# A nanobody on the helical face of dihydroneopterin aldolase

The surface this nanobody covered was mostly helix, with a little strand and loop at its edge. It belongs to dihydroneopterin aldolase, a folate pathway enzyme, here from Alphaproteobacteria. All the structures were computed, so every effect on binding is a prediction rather than a measurement.

The target sequence: MTTRDRIFVRDFVLPAEIGIYGHEFGRTQKVRFNVTVELAGSTRGARDLTTVMSYDIVTDAIRAILARGHIQFVEMLAEEIADAVLADERAACVHVRVEKLEIIDGGVGVEIVRERRAPGG

The starting nanobody: EVQLVESGGGLVQPGGSLRLSCAASGRIDSINMMGWFRQAPGQEREFVALIVWSSGYRDYSDSAKGRFTISRDNAKNTVYLQMNSLKPEDTGVYFCAAKDRQSTRWNYWGQGTQVTVSS

The predicted pose of the binder on its target:
Amino acid sequence: MTTRDRIFVRDFVLPAEIGIYGHEFGRTQKVRFNVTVELAGSTRGARDLTTVMSYDIVTDAIRAILARGHIQFVEMLAEEIADAVLADERAACVHVRVEKLEIIDGGVGVEIVRERRAPGG
Amino acid sequence: EVQLVESGGGLVQPGGSLRLSCAASGRIDSINMMGWFRQAPGQEREFVALIVWSSGYRDYSDSAKGRFTISRDNAKNTVYLQMNSLKPEDTGVYFCAAKDRQSTRWNYWGQGTQVTVSS
């Protein structure tokens, strides 16, 4: 078993419309994203940008999901980010941590890990 | 100062297809995303599809998945919405939208193009 090379987005903070309580609708709150992608292939000797997944794929996916509208749960947001990242065949596994920063002095949220499922199984 | 011009709407029978176009002009360098929304009479405007300009990442509403395809032509600064297997529920005014990278909201909107799916 070989270890995988990783790309990541660390401490990416955006305003997001998120939550289920009435006071959370119609406004944004700061959300912090930490996403690590384990690559299916190696970065060693790569000369072609299409060989190595760009971290822009991750940040663009986060922005696109937030642009759809209000999100009810941090869990839903994390799952959608994982799905969007794994849609790129270069991603073998993704680690997603999503934190609301305005609930306490610190972060509260969810962390998930999702792997690309082998065909047929 | 971005201008969006939609075209391609019309009347079509259930099961039919239409292709909508949205040409962007003006100061488009700051735009990171384009998309389509629709609005039926008496209802709120709802998300249909988007495309991230730099990467080509695409996303769809549940009602659009499997039937609609968003695409782009970089040379013409144009996005398209190919709508197949149209249903009466798809009737409405379709708006093209564009978003600045820094914004949390869709900044620019076209005038809309009517799509009517009817026997």
């Amino acid at each position: 078993m070989t270890t995988r090379d990783r790309i990541f987005v660390r401490d990416f903070v955006l305003p997001a419309e998120i939550g289920i309580y009435g006071h959370e609708f119609g406004r944004t709150q700061k959300v912090r994203f930490n996403v690590t992608v384990e690559l299916a292939g190696s970065t060693r000797g790569a000369r072609d940008l299409t060989t190595v997944m760009s971290y822009d794929i991750v940040t663009d996916a986060i922005r696109a999901i937030l642009a759809r509208g209000h999100i009810q749960f941090v869990e839903m947001l994390a799952e959608e980010i994982a799905d969007a990242v794994l849609a790129d065949e270069r991603a073998a596994c993704v680690h997603v941590r999503v934190e609301k920063l305005e609930i306490i002095d610190g972060g509260v949220g969810v962390e998930i890990v999702r792997e690309r499922r082998a065909p047929g199984g | 100062e971005v201008q969006l011009v939609e075209s391609g709407g019309g009347l079509v029978q259930p099961g039919g297809s239409l292709r909508l176009s949205c040409a962007a002009s003006g100061r488009i360098d700051s735009i990171n995303m384009m998309g389509w929304f629709r609005q039926a009479p008496g209802q709120e405007r709802e998300f249909v599809a988007l495309i991230v300009w730099s990467s080509g990442y695409r996303d769809y509403s549940d009602s659009a998945k499997g039937r609609f395809t968003i695409s782009r032509d970089n040379a013409k600064n144009t996005v398209y919405l190919q709508m197949n297997s149209l249903k009466p529920e798809d009737t409405g005014v379709y708006f093209c939208a564009a978003k600045d990278r820094q914004s949390t909201r869709w900044n620019y909107w076209g005038q809309g193009t009517q799509v009517t799916v009817s026997s």

Residues are numbered sequentially along each chain, without an antibody numbering scheme. In the starting model, the binder's CDR2 lay against target D60, A61, A64, R68 and A84. CDR1 met target R63 and A64, CDR3 reached target P15 and A67, and framework F47 rested on target R68. A script chose the substitutions, and each trial was built on the current lead, the best design up to that point.

## The loops around target D60 and R63

The first trial combined M33→R in CDR1 with R101→G in CDR3, and the variant was predicted to bind less tightly than the starting design. Binder M33 had packed against target R63 and A64, while binder R101 grazed target D60 and R63. The variant had no reliable pose. An arginine at 33 may have been repelled by target R63, but its effect could not be separated from the glycine's.

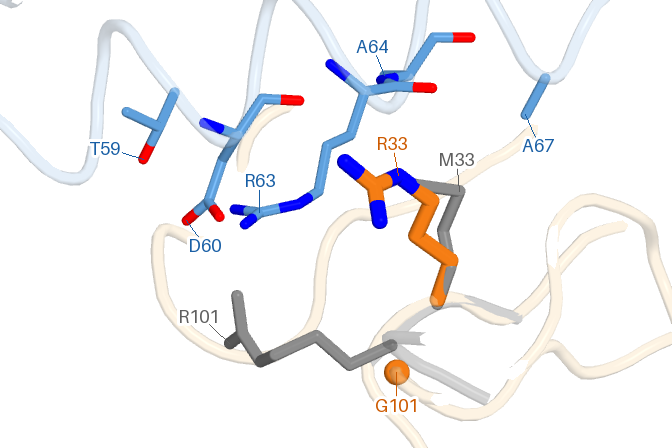
M33→R and R101→G laid onto the earlier pose near target D60, R63 and A64, with old side chains gray, new ones orange and target residues blue. In every panel, a dashed line is a polar contact in that particular model; a bond that most other predictions lack is treated as absent in the text.

Given S55→D in CDR2, the variant was expected to fall short of the current lead. The serine had lightly touched target I57 and D60, and the aspartate version could not be placed with confidence. Putting a negative charge beside target D60 was a plausible cause.

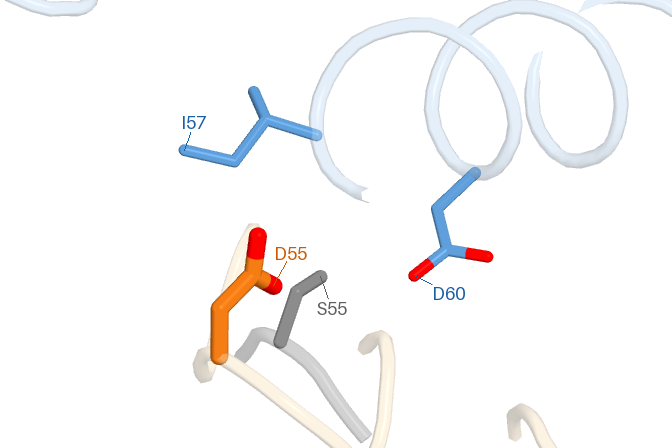
S55→D beside target I57 and D60.

With M33→V, Y57→I in CDR2 and R101→K, the modelled binder engaged the target less strongly than the current lead. Binder Y57 had spread across target A61, A64 and A84. Shorter, branched replacements for it and M33 may have left that surface poorly covered, though the pose was uncertain and no single substitution could be blamed.

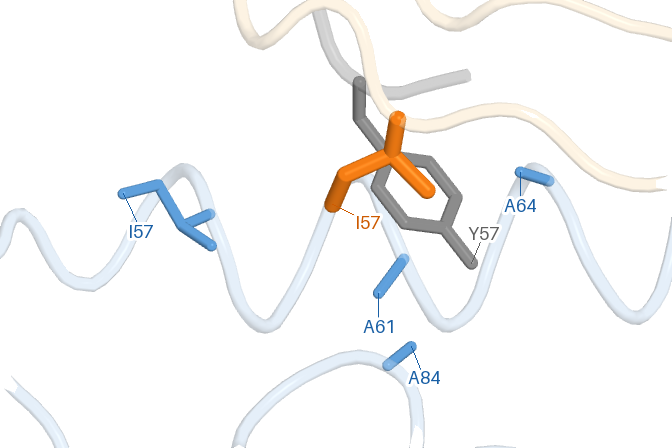
Y57→I with target I57, A61, A64 and A84.

The W53→I variant, altered in CDR2, was predicted to bind more tightly than the current lead. Neither tryptophan nor isoleucine made steady contact with the target, so the contacts did not explain the gain. The smaller residue may have changed how the loop sat. W53→I was carried forward.

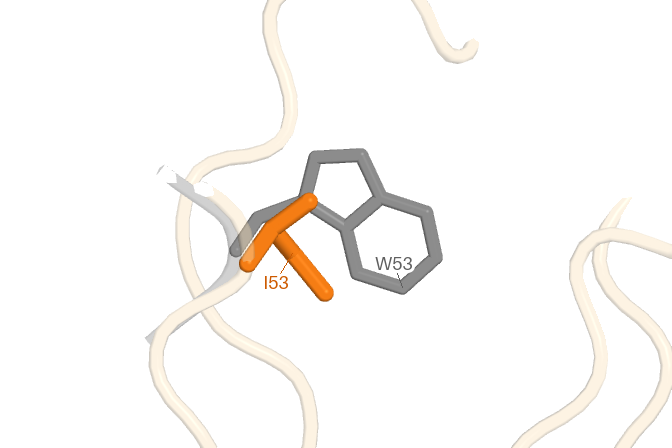
W53→I, with no target residue close enough to be drawn.

## The surface around target A64

Given L50→W in CDR2, the variant was expected to fall far short of the current lead. The leucine had packed on target A64, and with tryptophan no dependable pose emerged. An alanine on a helix offers a shallow nonpolar surface, probably with little room above it for a double ring.

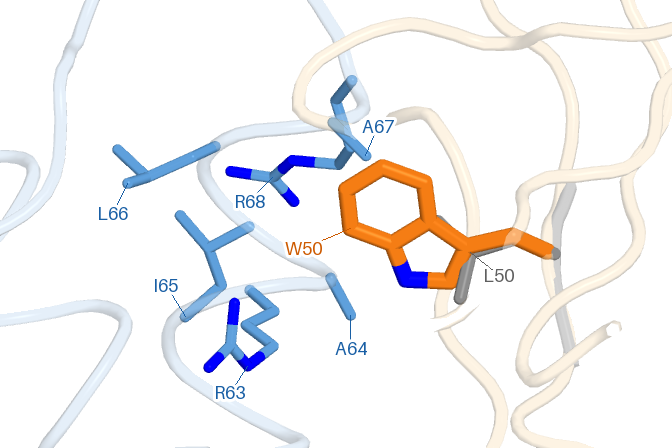
L50→W laid onto the earlier pose among target R63, A64, I65, A67 and R68.

The variant with N32→T in CDR1 and Y57→N and D59→E in CDR2 engaged the target far less strongly in the prediction. Binder N32 had only brushed target R63, but binder Y57 had covered the alanine patch and D59 had formed a salt bridge with target R68. The new pose was unresolved. Glutamate kept the charge with a longer reach and asparagine gave up the ring, so either could have disturbed the fit.

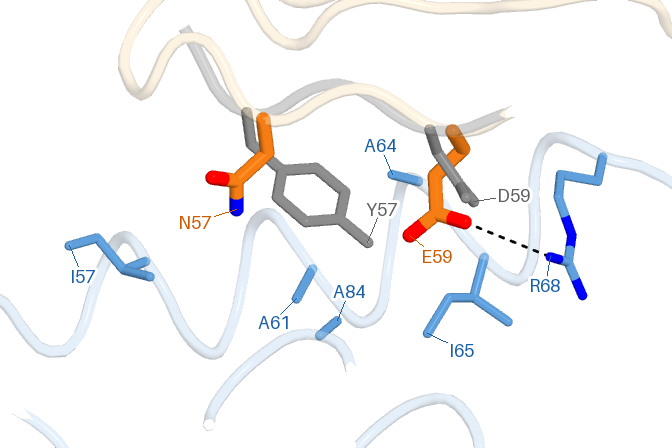
D59→E and Y57→N near target A61, A64, R68 and A84.

The L50→N variant was predicted to bind less tightly than the current lead. Where leucine had packed against target A64, asparagine made only glancing contact. The two side chains are similar in size, which suggested that this spot needed a nonpolar surface as well as the right volume.

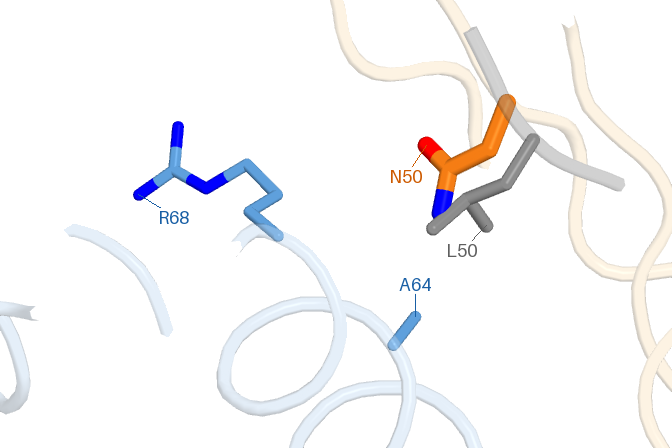
L50→N near target A64 and R68.

Given M33→L, the variant was expected to trail the current lead. Methionine had lain against target R63 and A64, whereas leucine packed on target D60 and A64. Elsewhere, binder S54 gained packing on target I57 and binder Y57 on target D83, but binder D59 came close to the like-charged target E80. That repulsion and the lost R63 contact may have outweighed the additions.

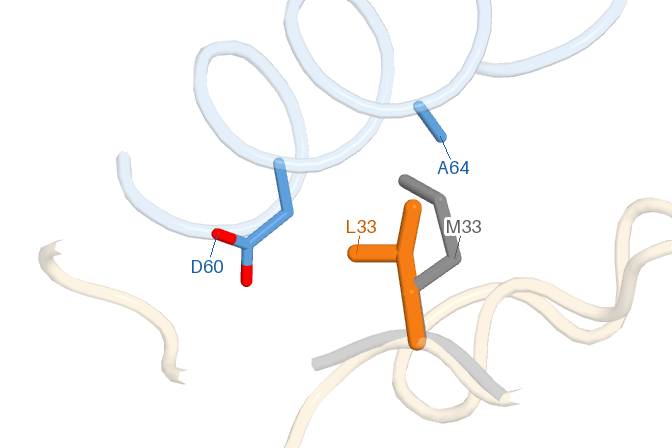
M33→L near target D60 and A64, with the old binder laid onto the new pose.

With L50→M and S55→P together, modelled engagement was far weaker than the current lead's. The leucine's packing on target A64 and the serine's light touch on target D60 gave way to an uncertain pose. Methionine is nonpolar but shaped differently from leucine, and proline constrains the backbone. Either or both could have been responsible.

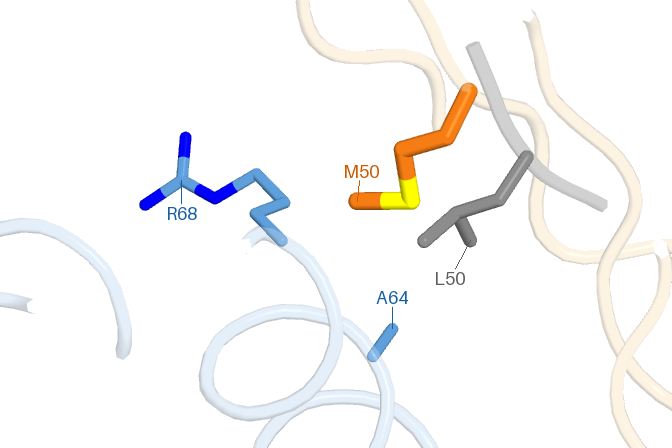
L50→M near target A64 and R68.

The L50→F variant was predicted to bind far less tightly than the current lead. As with tryptophan, no trustworthy pose replaced the one in which leucine rested on target A64. Being hydrophobic was apparently not enough, and a rigid ring probably crowded the helix.

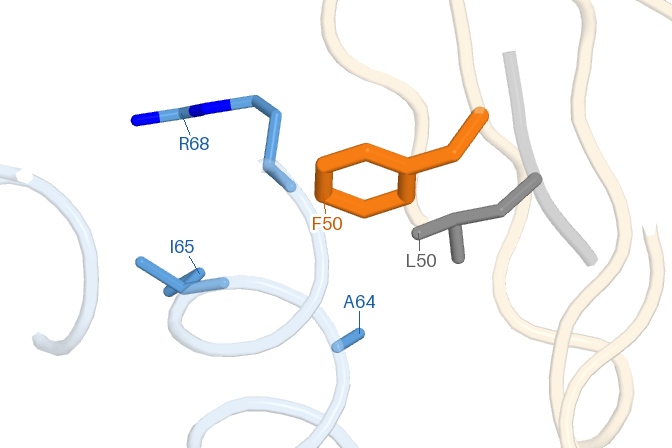
L50→F near target A64, I65 and R68.

Given S55→V, the variant was expected to fall short of the current lead. Serine had sat just within reach of target D60, and the valine variant could not be docked convincingly. Since valine is uncharged, repulsion could not explain every loss here. A preference for a small hydroxyl-bearing residue would fit aspartate, proline and valine alike.

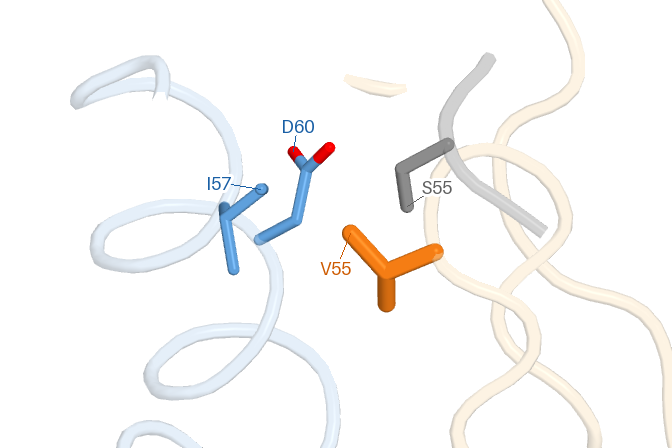
S55→V beside target I57 and D60.

The variant carrying L50→S, Y57→T and R101→T engaged the target far less strongly in the model, with no settled pose. In the current lead, binder L50 and Y57 covered the target's alanines, and binder R101 by now formed a salt bridge with target D60. Small polar replacements probably stripped away both packing and charge pairing, in unknown proportions.

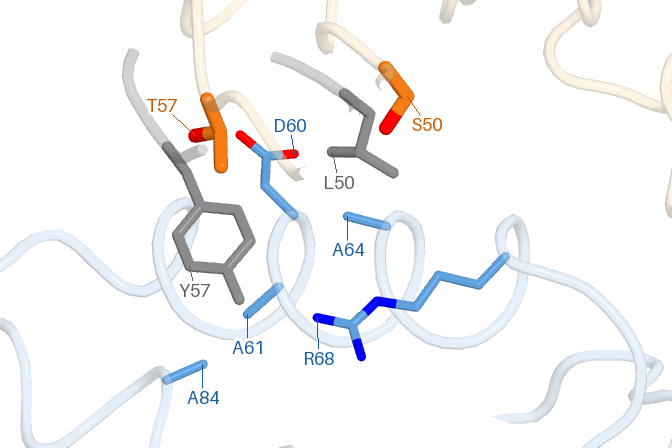
Y57→T and L50→S near target D60, A61, A64, R68 and A84.

## CDR3 and target P15 and A67

The variant with R101→K and T104→S, both in CDR3, was predicted to bind more tightly than the current lead. Lysine made no steady contact, giving up the arginine's salt bridge to target D60, while serine packed on target P15 as threonine had. The salt bridge therefore looked dispensable, but the contacts did not account for the gain, and neither substitution was tested alone. Both were carried forward.

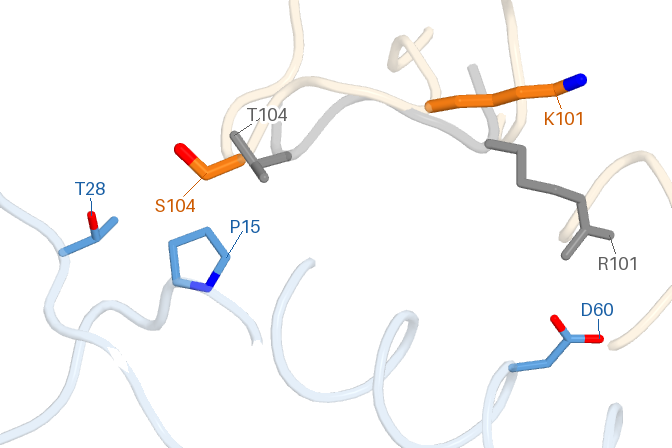
T104→S and R101→K with target P15, T28 and D60.

Given W106→Y in CDR3, the variant was expected to fall far short of the current lead. Tryptophan had packed on target A67 and hydrogen-bonded to its backbone. Tyrosine kept the packing without the bond, and binder S104 lost its contact with target P15. The indole NH likely reached the backbone carbonyl in a way the tyrosine hydroxyl could not, helping to hold CDR3 in place.

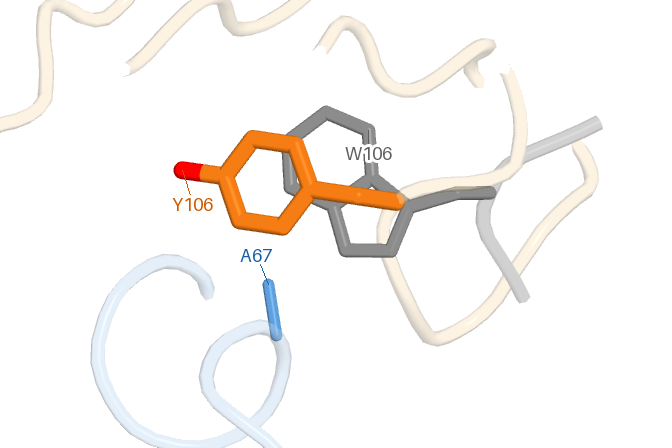
W106→Y beside target A67.

With Y57→S and S104→V, the modelled binder engaged the target far less strongly than the current lead. Binder Y57 had been packing on target D60, A61 and A64, and binder S104 on target P15. The variant's placement was unreliable. Serine could hardly have covered the ring's footprint, although the valine may also have contributed.

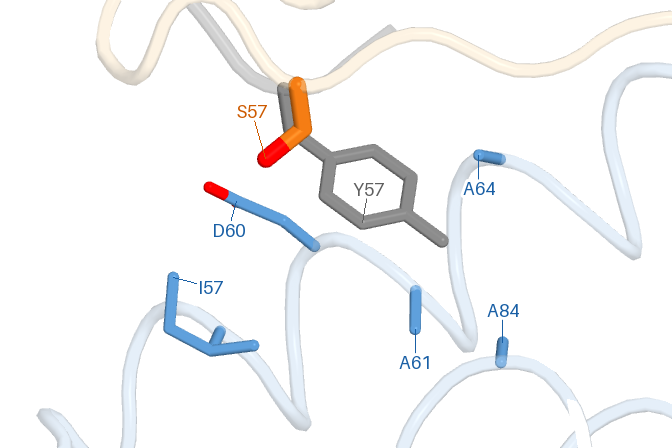
Y57→S with target I57, D60, A61, A64 and A84.

## The loop margins and the D60 contact

The variant with N32→G in CDR1, S54→P in CDR2 and S103→T in CDR3 was predicted to bind more tightly than the current lead. Binder N32 had skimmed target R63, and S103 had no steady contact. Nor did S54, which no longer made its starting hydrogen bond to target D60. None of the replacements touched the target consistently. Glycine and proline may have favored a better loop shape, but the contacts could not show that or single out a cause. All three were carried forward.

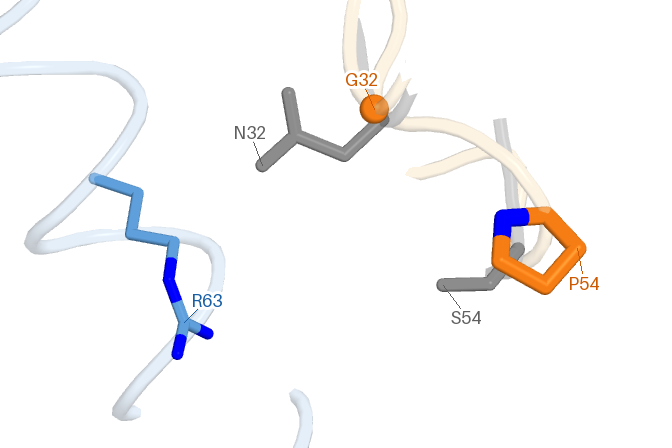
N32→G and S54→P with target R63.

Given V52→L in CDR2 along with Y57→F and W106→Y, the variant was expected to fall far short of the current lead, and its pose was unclear. Binder V52 had packed on target D60, Y57 on target D60, A61 and A64, and W106 had bonded to the target A67 backbone. W106→Y had already been costly alone, so this trial said little about the longer leucine or the missing hydroxyl.

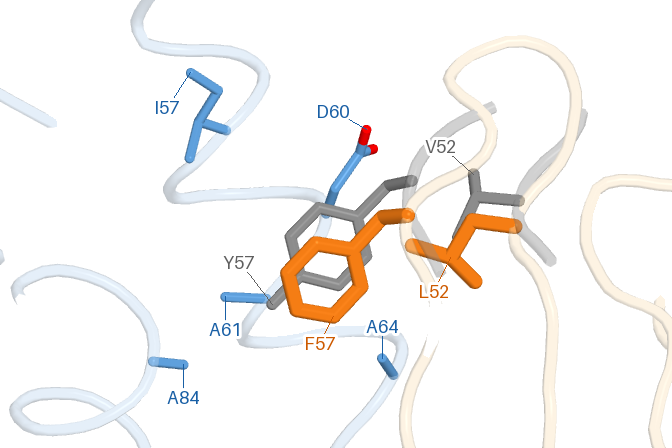
Y57→F and V52→L near target I57, D60, A61, A64 and A84.

The variant combining V52→T with K99→I and Q102→D in CDR3 engaged the target far less strongly in the prediction. Threonine packed on target D60 as valine had. Binder K99 and Q102 had made no steady contact, and of their replacements only isoleucine grazed target A67. Binder M33 gained packing on target A64, while binder D59 lost it. These modest shifts did not explain so large a drop, though a more negative CDR3 may have suited the neighborhood of target D60 poorly.

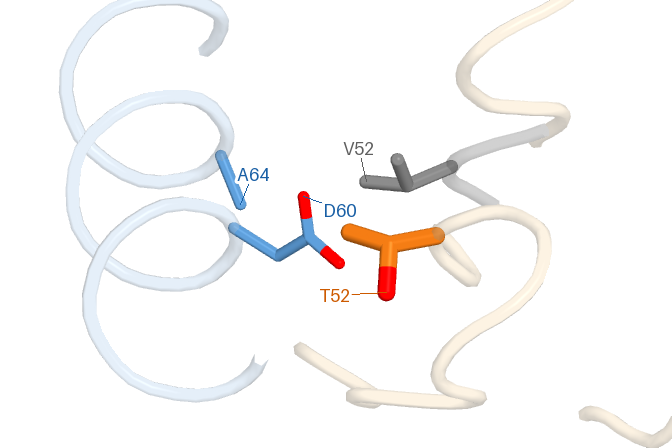
V52→T beside target D60 and A64.

## What this surface asks of a binder

The best design overall carried N32→G, W53→I, S54→P, R101→K, S103→T and T104→S. It was predicted to bind far better than the starting nanobody, with moderate confidence in the modelled interface.

Its sequence: EVQLVESGGGLVQPGGSLRLSCAASGRIDSIGMMGWFRQAPGQEREFVALIVIPSGYRDYSDSAKGRFTISRDNAKNTVYLQMNSLKPEDTGVYFCAAKDKQTSRWNYWGQGTQVTVSS

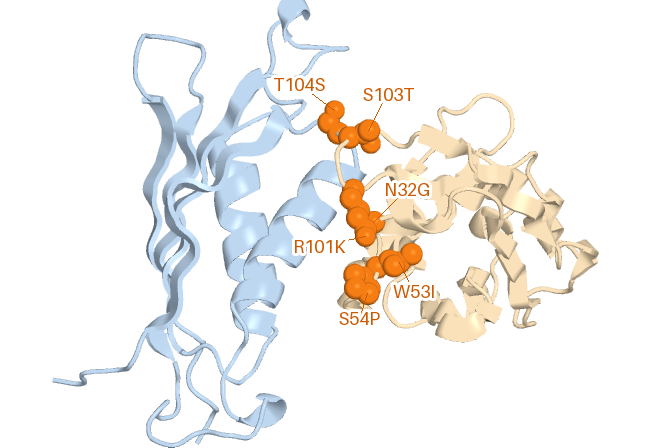
The final complex, with the target pale blue, the binder pale orange and side chains that differ from the start shown as orange spheres.

The predictions favored closely fitted nonpolar cover for the target's helical alanines. On the binder, that meant leucine at 50 against target A64, flexible methionine at 33 across target R63 and A67, and tyrosine at 57 over target D60, A61 and A64, although Y57 was only ever replaced alongside other residues. They also favored tryptophan at 106 for its bond to the target A67 backbone, and a small serine at 55, which hydrogen-bonded to target D60 in the final model.

The remaining contacts were less directly tested. Binder D59 paired with target R68 and packed on target A64, binder F47 rested on target R68, binder V52 on target D60, and binder S104 on target P15.

The predictions argued against rings or polar groups at binder position 50, acidic or branched residues at 55, leucine at 33 and tyrosine at 106. They favored keeping those contacts intact and varying the surrounding loop positions, where most of the retained substitutions made no steady contact with the target.